User: The site on this BrnT family toxin mixes greasy side chains and strand backbone with acidic and basic groups. How can a nanobody suit them all?

Target: MKIEYDQNKREKTLLERGIDFARASEIFAGMHFTAEDCRQDYGEIRKITVGKLDARIVVMVWTPRGNGRRIISMRKANEREIKRFEKYLG

Starting nanobody: QVQLVESGGGLVQAEGSLRLSCLVSGDGIDFLSIGWYRQAPGKQREFVARINFEDYTNYADSVRGRFTISKDNSKKTLYLQMGSLQPEDTAVYYCRLNVNRDYWGQGTQVTVSS

Co-folded model of the target and the binder:
Amino acid sequence: MKIEYDQNKREKTLLERGIDFARASEIFAGMHFTAEDCRQDYGEIRKITVGKLDARIVVMVWTPRGNGRRIISMRKANEREIKRFEKYLG
Amino acid sequence: QVQLVESGGGLVQAEGSLRLSCLVSGDGIDFLSIGWYRQAPGKQREFVARINFEDYTNYADSVRGRFTISKDNSKKTLYLQMGSLQPEDTAVYYCRLNVNRDYWGQGTQVTVSS
């Protein structure tokens, strides 16, 4: 599975949040849940995935691109979200 | 397993109001994305409203300002408050839960008479 992203946004997210878009395949390879994003982008479907990276719950927005996936954003789950999802993600 | 059961449909006069409910058995409503779709006779099923775990909402243009989606996680129930109903809102209304795949309810009929 090919992972794509905007390099500048990847670098900004890594600097500001300590999370790297380039590691998205690790999130998809583990236990995760995916749904359509309520905030549809014009002309393309966006997906939201809740999974884990380094034992931390993360929330990732992405869109399909052919045989690959383009990562749009990634953030850590907040405290309320952790309580909600941890029993399902291990 | 996840099951969805809609209720609250019925016959109502134009400009009236109804509140639809969707009871979710299982853990689905706590998760990702849940919403309402509708299908009028002779038409394709269309999006009405959706709410996600972050409480972001999205509405079809045709219902914006008239319908309000909400959820109560403790009751495992999704709601659609429908106001200012018009004959064009006549349809079967379906609850949809989207978590890895789609789960659909059987639907509840809403009929708006003029």
């Amino acid at each position: 599975m090919k992972i794509e992203y905007d390099q500048n946004k990847r670098e900004k997210t890594l600097l500001e949040r300590g999370i790297d878009f380039a590691r998205a395949s690790e999130i998809f390879a583990g236990m995760h849940f995916t749904a359509e994003d309520c905030r549809q982008d014009y002309g393309e479907i966006r997906k939201i995935t809740v999974g884990k990276l380094d034992a931390r719950i993360v929330v990732m927005v992405w869109t399909p691109r052919g045989n690959g996936r383009r990562i749009i954003s990634m953030r850590k789950a907040n405290e309320r979200e952790i309580k909600r999802f941890e029993k399902y993600l291990g | 397993q996840v099951q969805l059961v809609e209720s609250g449909g019925g016959l109502v006069q134009a400009e009236g109001s109804l509140r639809l409910s969707c009871l979710v058995s299982g853990d689905g409503i706590d998760f990702l994305s849940i919403g309402w779709y509708r299908q009028a006779p002779g038409k394709q099923r269309e999006f009405v409203a959706r709410i996600n775990f972050e409480d972001y909402t999205n509405y079809a243009d045709s219902v914006r300002g008239r319908f309000t989606i909400s959820k109560d996680n403790s009751k495992k129930t999704l709601y659609l408050q429908m106001g200012s109903l018009q004959p064009e809102d006549t349809a079967v209304y379906y609850c949809r839960l989207n978590v890895n795949r789609d789960y659909w309810g059987q639907g509840t009929q809403v009929t708006v008479s003029s």

Advisor: It has to cover nonpolar surface without leaving polar groups unpartnered. Every structure here, and every gain, loss or tie, is computed rather than measured. Numbering runs sequentially along each chain, not by an antibody scheme. Each round mutates the best nanobody so far, called the reference.

User: Binder L32 rests against target F33, A35 and F85. Does L to W at position 32 weaken or strengthen association?

Advisor: It is predicted to weaken it. No reliable pose emerges; tryptophan may be too bulky here.

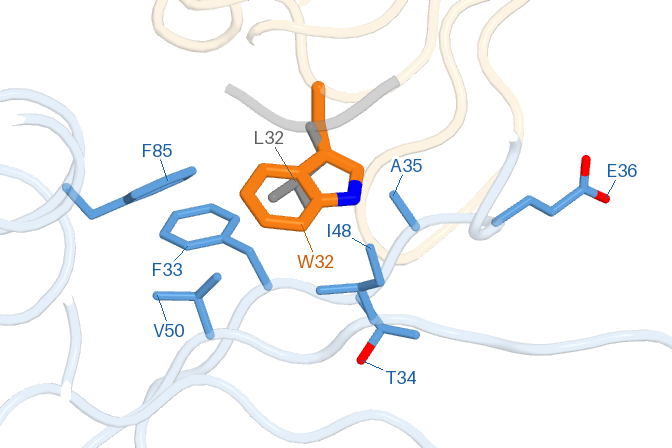
L to W at position 32 near target F33 and F85, with the old side chain gray, the new orange and target residues blue. Dashes in these pictures mark polar contacts in a single prediction; the text follows the consensus of the predictions, so the two can differ.

User: Binder F53 contacts target I48, V50, V59, E81 and F85, while N58 grazes target C38. How do F to L at position 53 and N to I at position 58 change affinity?

Advisor: They lower predicted affinity. I58 settles against target C38, but L53 misses target V50 and F85, suggesting that leucine underfills the space.

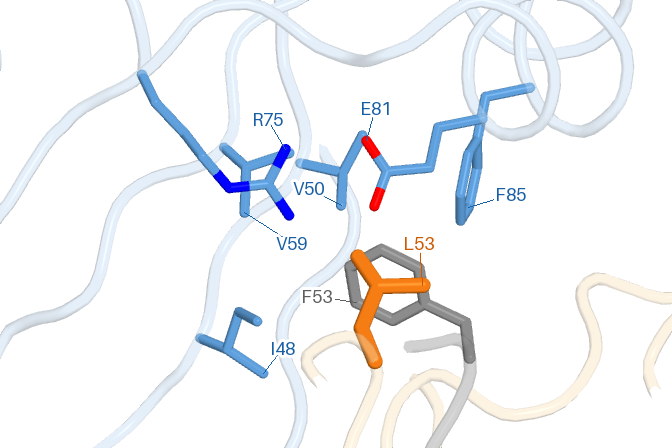
F to L at position 53, with target I48, V50 and F85.

User: Binder I29 has no stable target contact. Should I to G at position 29 go forward?

Advisor: It is optional; predicted binding is about the same, and the reference stays. Glycine makes no stable contact either, though binder D30 loses its salt bridge to target R84.

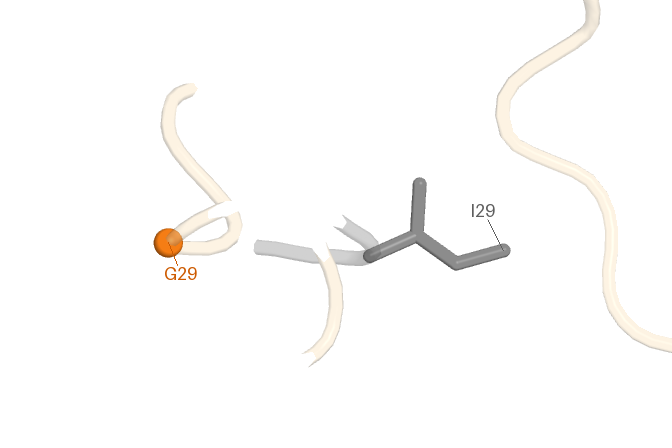
I to G at position 29, with no target residue close enough to draw.

User: Binder S33 brushes target A35, E36 and C38, and V99 meets target F33. Do S to L at position 33 and V to I at position 99 weaken or strengthen association?

Advisor: They strengthen it in the model, and both enter the reference. L33 lies against target E36, which loses its salt bridge to binder R50, and I99 keeps target F33. Fuller packing may explain the gain, but neither mutation can be credited alone.

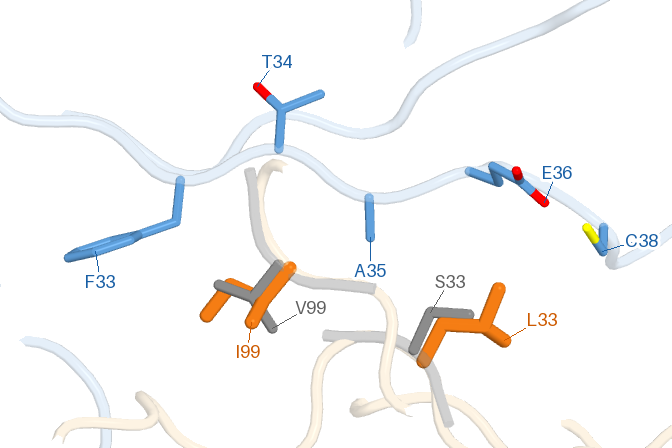
S to L at position 33 and V to I at position 99, with target F33 and E36.

User: Binder N100 touches target F33 and hydrogen-bonds to the target's T34 backbone. How does N to S at position 100 change affinity?

Advisor: It is expected to lower it. Serine keeps the hydrogen bonds but loses target F33, so that packing probably contributes.

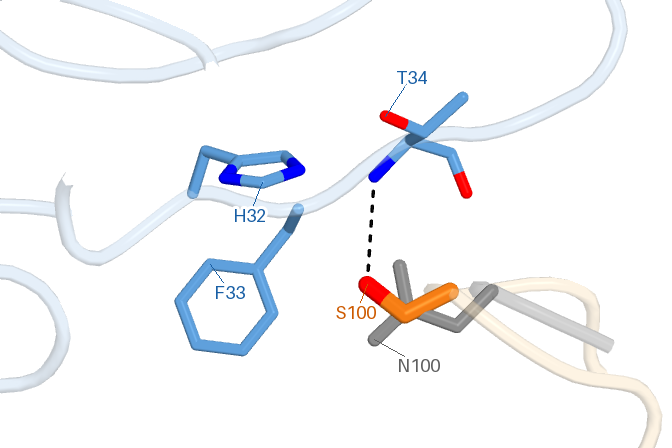
N to S at position 100, with target F33 and T34.

User: Binder E54 forms salt bridges with target R39 and R75, near the target's like-charged E81. Should E to Y at position 54 go forward, with N to Q at position 100, beside target F33 and T34?

Advisor: No; modelled binding falls. The pose shifts, with Y54 meeting target I48 and E81, and Q100 hydrogen-bonding to the target's Y88 backbone. These apparently cannot replace the lost salt bridges and strand bonds.

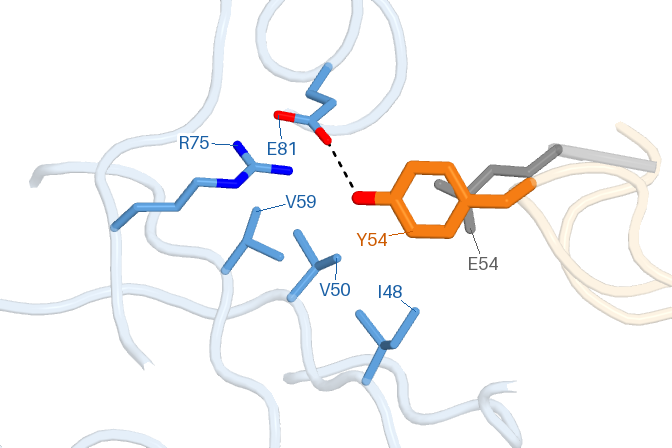
E to Y at position 54, with target I48, R75 and E81.

User: Binder I99 and N100 both lean on target F33. Do I to Y at position 99 and N to S at position 100 weaken or strengthen association?

Advisor: They weaken predicted association sharply, leaving no dependable pose. Serine alone costs less, so tyrosine probably adds harm, perhaps through crowding.

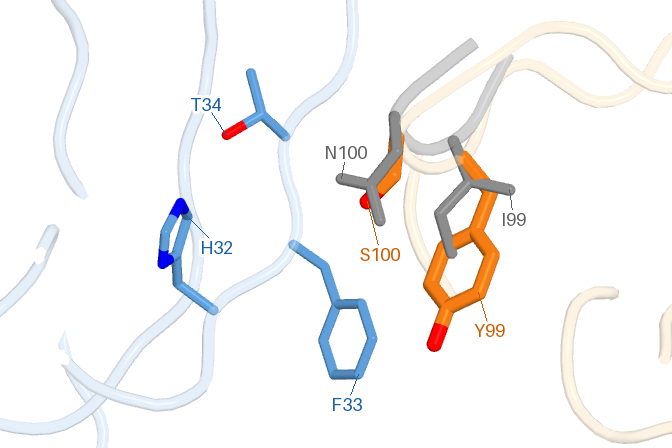
I to Y at position 99 and N to S at position 100, with target F33 and T34.

User: Binder D30 touches target R84 and F85, forming a salt bridge with the arginine. How does D to L at position 30 change affinity?

Advisor: It raises predicted affinity and joins the reference. Leucine nestles among target F33, R84, F85 and Y88, and the binder's I29 backbone hydrogen-bonds to that tyrosine. Covering this aromatic patch seems worth more than the salt bridge.

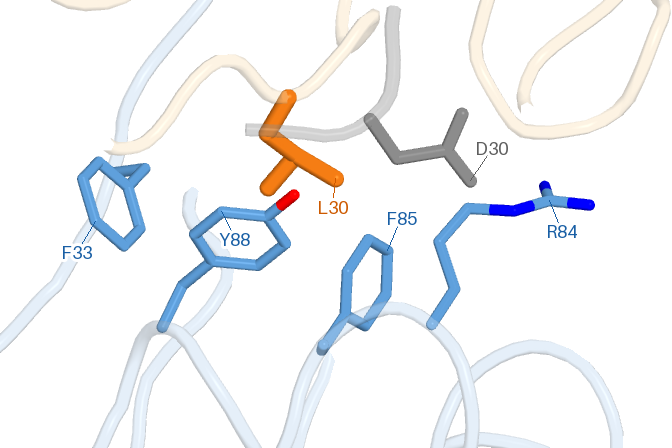
D to L at position 30, with target F33, R84, F85 and Y88.

User: Binder L32 contacts target F33, T34, A35 and F85, and N100 shares the first two. Should L to M at position 32 and N to I at position 100 go forward?

Advisor: No; computed binding drops steeply. Without a trustworthy pose, the cause is unclear, though both mutations alter residues lining the same target strand.

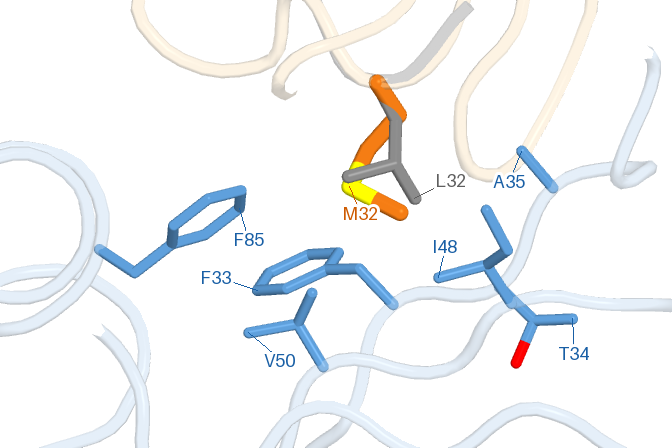
L to M at position 32, with target F33, A35 and F85.

User: Binder F53 sits against target I48, E81 and F85. Does F to D at position 53 weaken or strengthen association?

Advisor: It is predicted to weaken it greatly. No pose is convincing; aspartate presumably sacrifices nonpolar packing and brings negative charge near target E81.

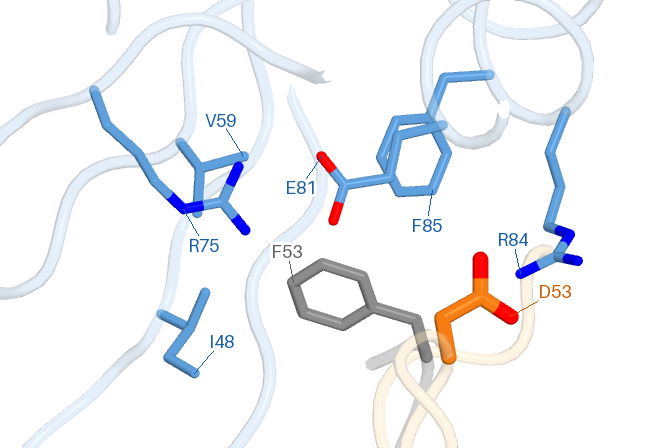
F to D at position 53, with target I48, E81 and F85.

User: Binder N58 and N100 hydrogen-bond to the target backbone at C38 and T34, respectively. How do N to D at position 58 and N to E at position 100 change affinity?

Advisor: Predicted affinity falls. D58 only grazes target C38, E100 keeps the strand bonds, and binder L30 loses target R84. These contacts don't settle which mutation is responsible.

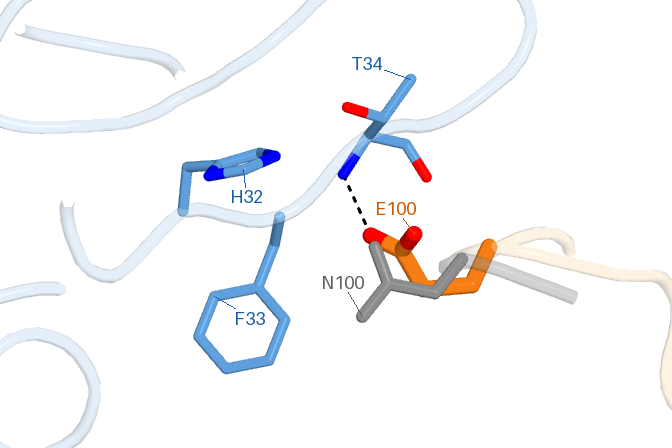
N to E at position 100, with target F33 and T34.

User: Binder N52 skims target R39 and I48, and Y56 rests on that arginine. Should N to K at position 52 and Y to M at position 56 go forward?

Advisor: No; modelled binding suffers badly. Both new residues touch target R39, but binder N58 loses its hydrogen bond to target C38. Lysine beside arginine may be repulsive, and losing the tyrosine ring could also matter.

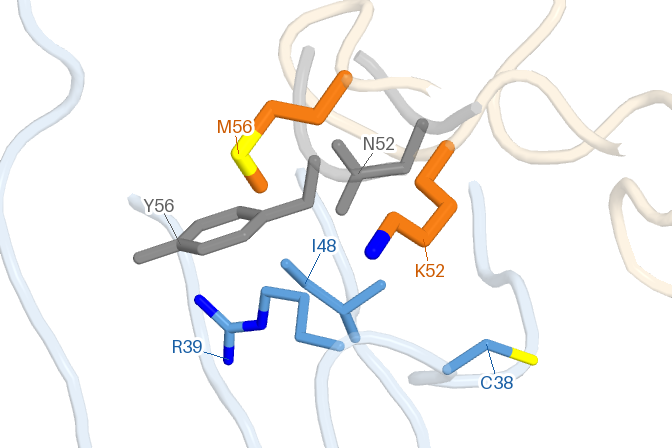
N to K at position 52 and Y to M at position 56, with target C38 and R39.

User: Do N to V at position 52, near target R39, and N to G at position 58, which bonds to target C38, weaken or strengthen association?

Advisor: They weaken it in the prediction. V52 meets target C38 and R39, G58 loses contact, and binder E54 trades target R39 and R75 for R84. The lost polar contacts may outweigh the gains.

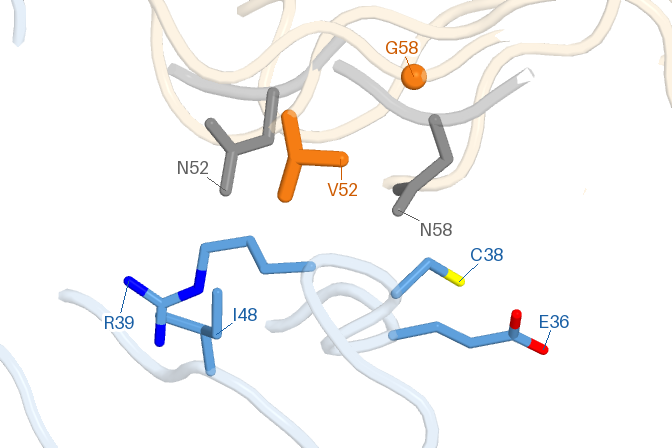
N to V at position 52 and N to G at position 58, with target C38 and R39.

User: Binder L32 and N98 share target A35, and N98 also bonds to the target's E36 backbone. How do L to Q at position 32 and N to H at position 98 change affinity?

Advisor: Computed affinity plunges, with no reliable pose. Burying a polar glutamine or disturbing the backbone bond could each contribute.

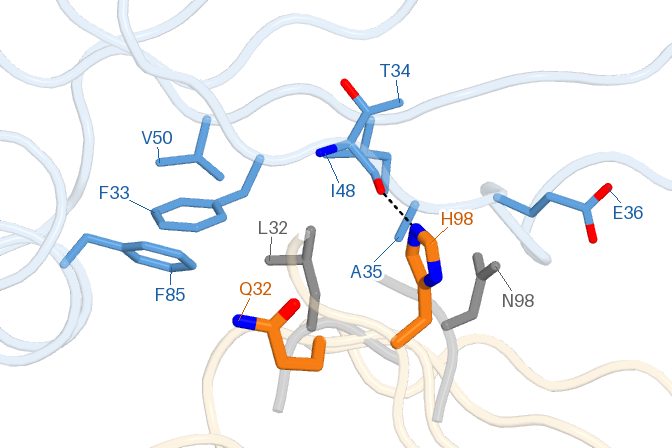
L to Q at position 32 and N to H at position 98, with target A35, E36 and F85.

User: Binder F53 covers target I48, E81 and F85, and Y56 covers target R39. Should F to N at position 53 and Y to Q at position 56 go forward?

Advisor: No; predicted binding is far weaker. Q56 still touches target R39, whereas N53 keeps only a backbone hydrogen bond to target R84. Lost phenylalanine packing is a plausible cause, though not isolated here.

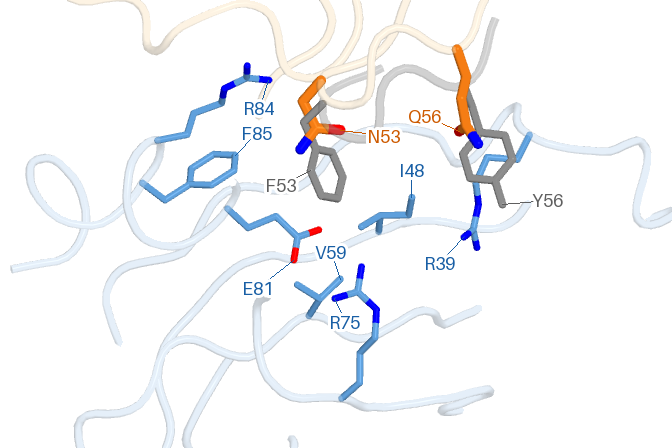
F to N at position 53 and Y to Q at position 56, with target R39, I48 and F85.

User: Do F to L at position 53, on that same patch, and N to L at position 58, on target C38, weaken or strengthen association?

Advisor: They weaken modelled association severely, and the pose is uncertain. Removing both an aromatic ring and a hydrogen-bonding amide may be too costly.

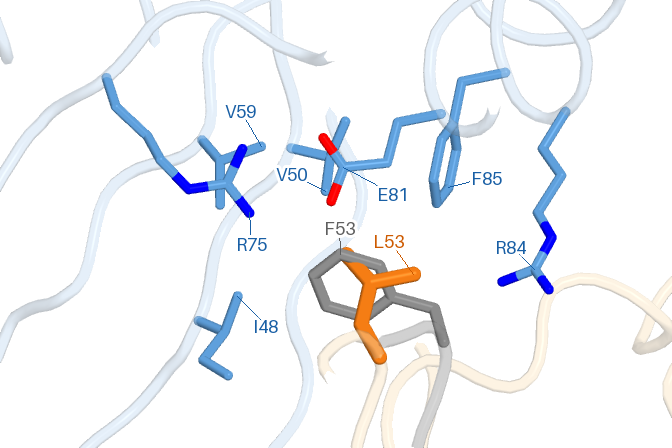
F to L at position 53, with target I48, V59 and F85.

User: Binder I29 bonds through its backbone to target Y88, and N58 bonds to target C38. How do I to G at position 29 and N to D at position 58 change affinity?

Advisor: They raise predicted affinity, and both join the reference. Each only brushes its former partner, while binder N52 and Y56 gain target C38, and framework N73 gains target R84. The interface may settle differently, but the mutated residues' own contacts don't explain the gain.

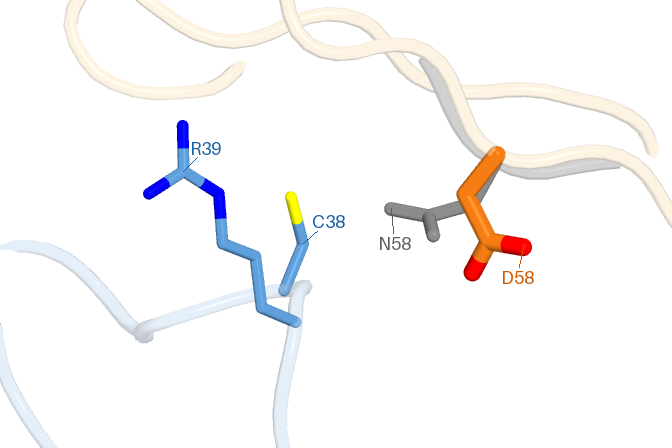
N to D at position 58, with target C38 and R39.

User: Binder L32 contacts target F33, T34, A35 and F85, and R96 forms a salt bridge with target E36. Should L to A at position 32 and R to H at position 96 go forward?

Advisor: No; expected binding is much weaker. Neither new residue holds a target contact, probably because both are too short.

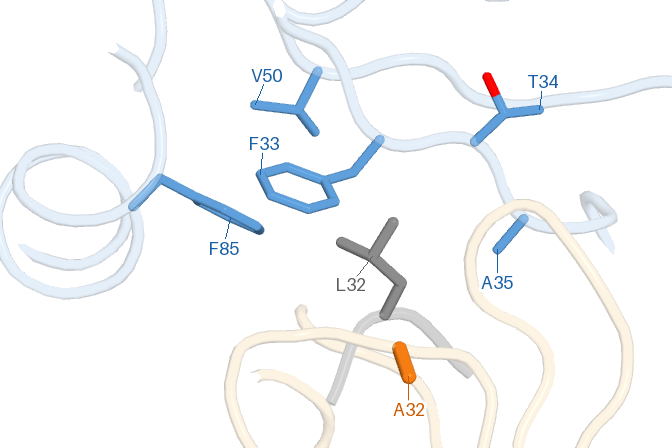
L to A at position 32, with target F33, A35 and F85.

User: Which design is best overall?

Advisor: The current reference, carrying G29, L30, L33, D58 and I99. It has a confidently modelled interface and is predicted to bind far better than the start.

Final nanobody: QVQLVESGGGLVQAEGSLRLSCLVSGDGGLFLLIGWYRQAPGKQREFVARINFEDYTDYADSVRGRFTISKDNSKKTLYLQMGSLQPEDTAVYYCRLNINRDYWGQGTQVTVSS

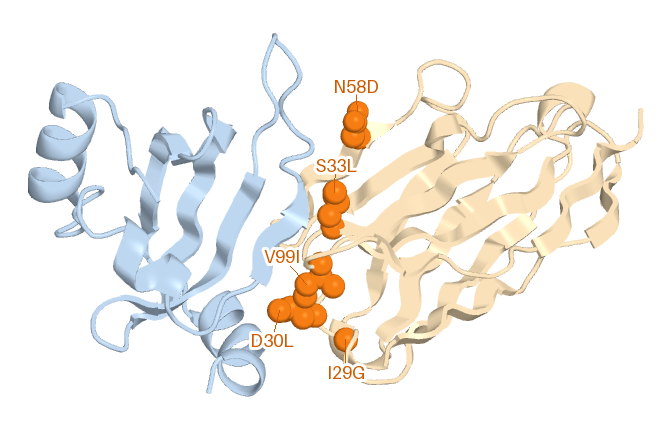
The final complex, with the target pale blue, the binder pale orange and side chains that differ from the start as orange spheres.

User: What does this target want from a binder?

Advisor: The predictions favor a nonpolar center: leucines at binder positions 30 and 32 over target F33 and F85, and phenylalanine at 53 against target I48, V59 and F85. Binder L33 and I99 are favored as a pair, as are G29 and D58.

Around that center, they favor asparagines at binder positions 98 and 100 for bonding to the target's strand backbone, an acid at 54 facing target R39 and R75, and arginine at 96 facing target E36.

They disfavor tryptophan at binder position 32, aspartate at 53 and serine at 100. On evidence from paired mutations only, they also argue against small or polar residues at 32, leucine at 53, lysine at 52 and tyrosine at 99.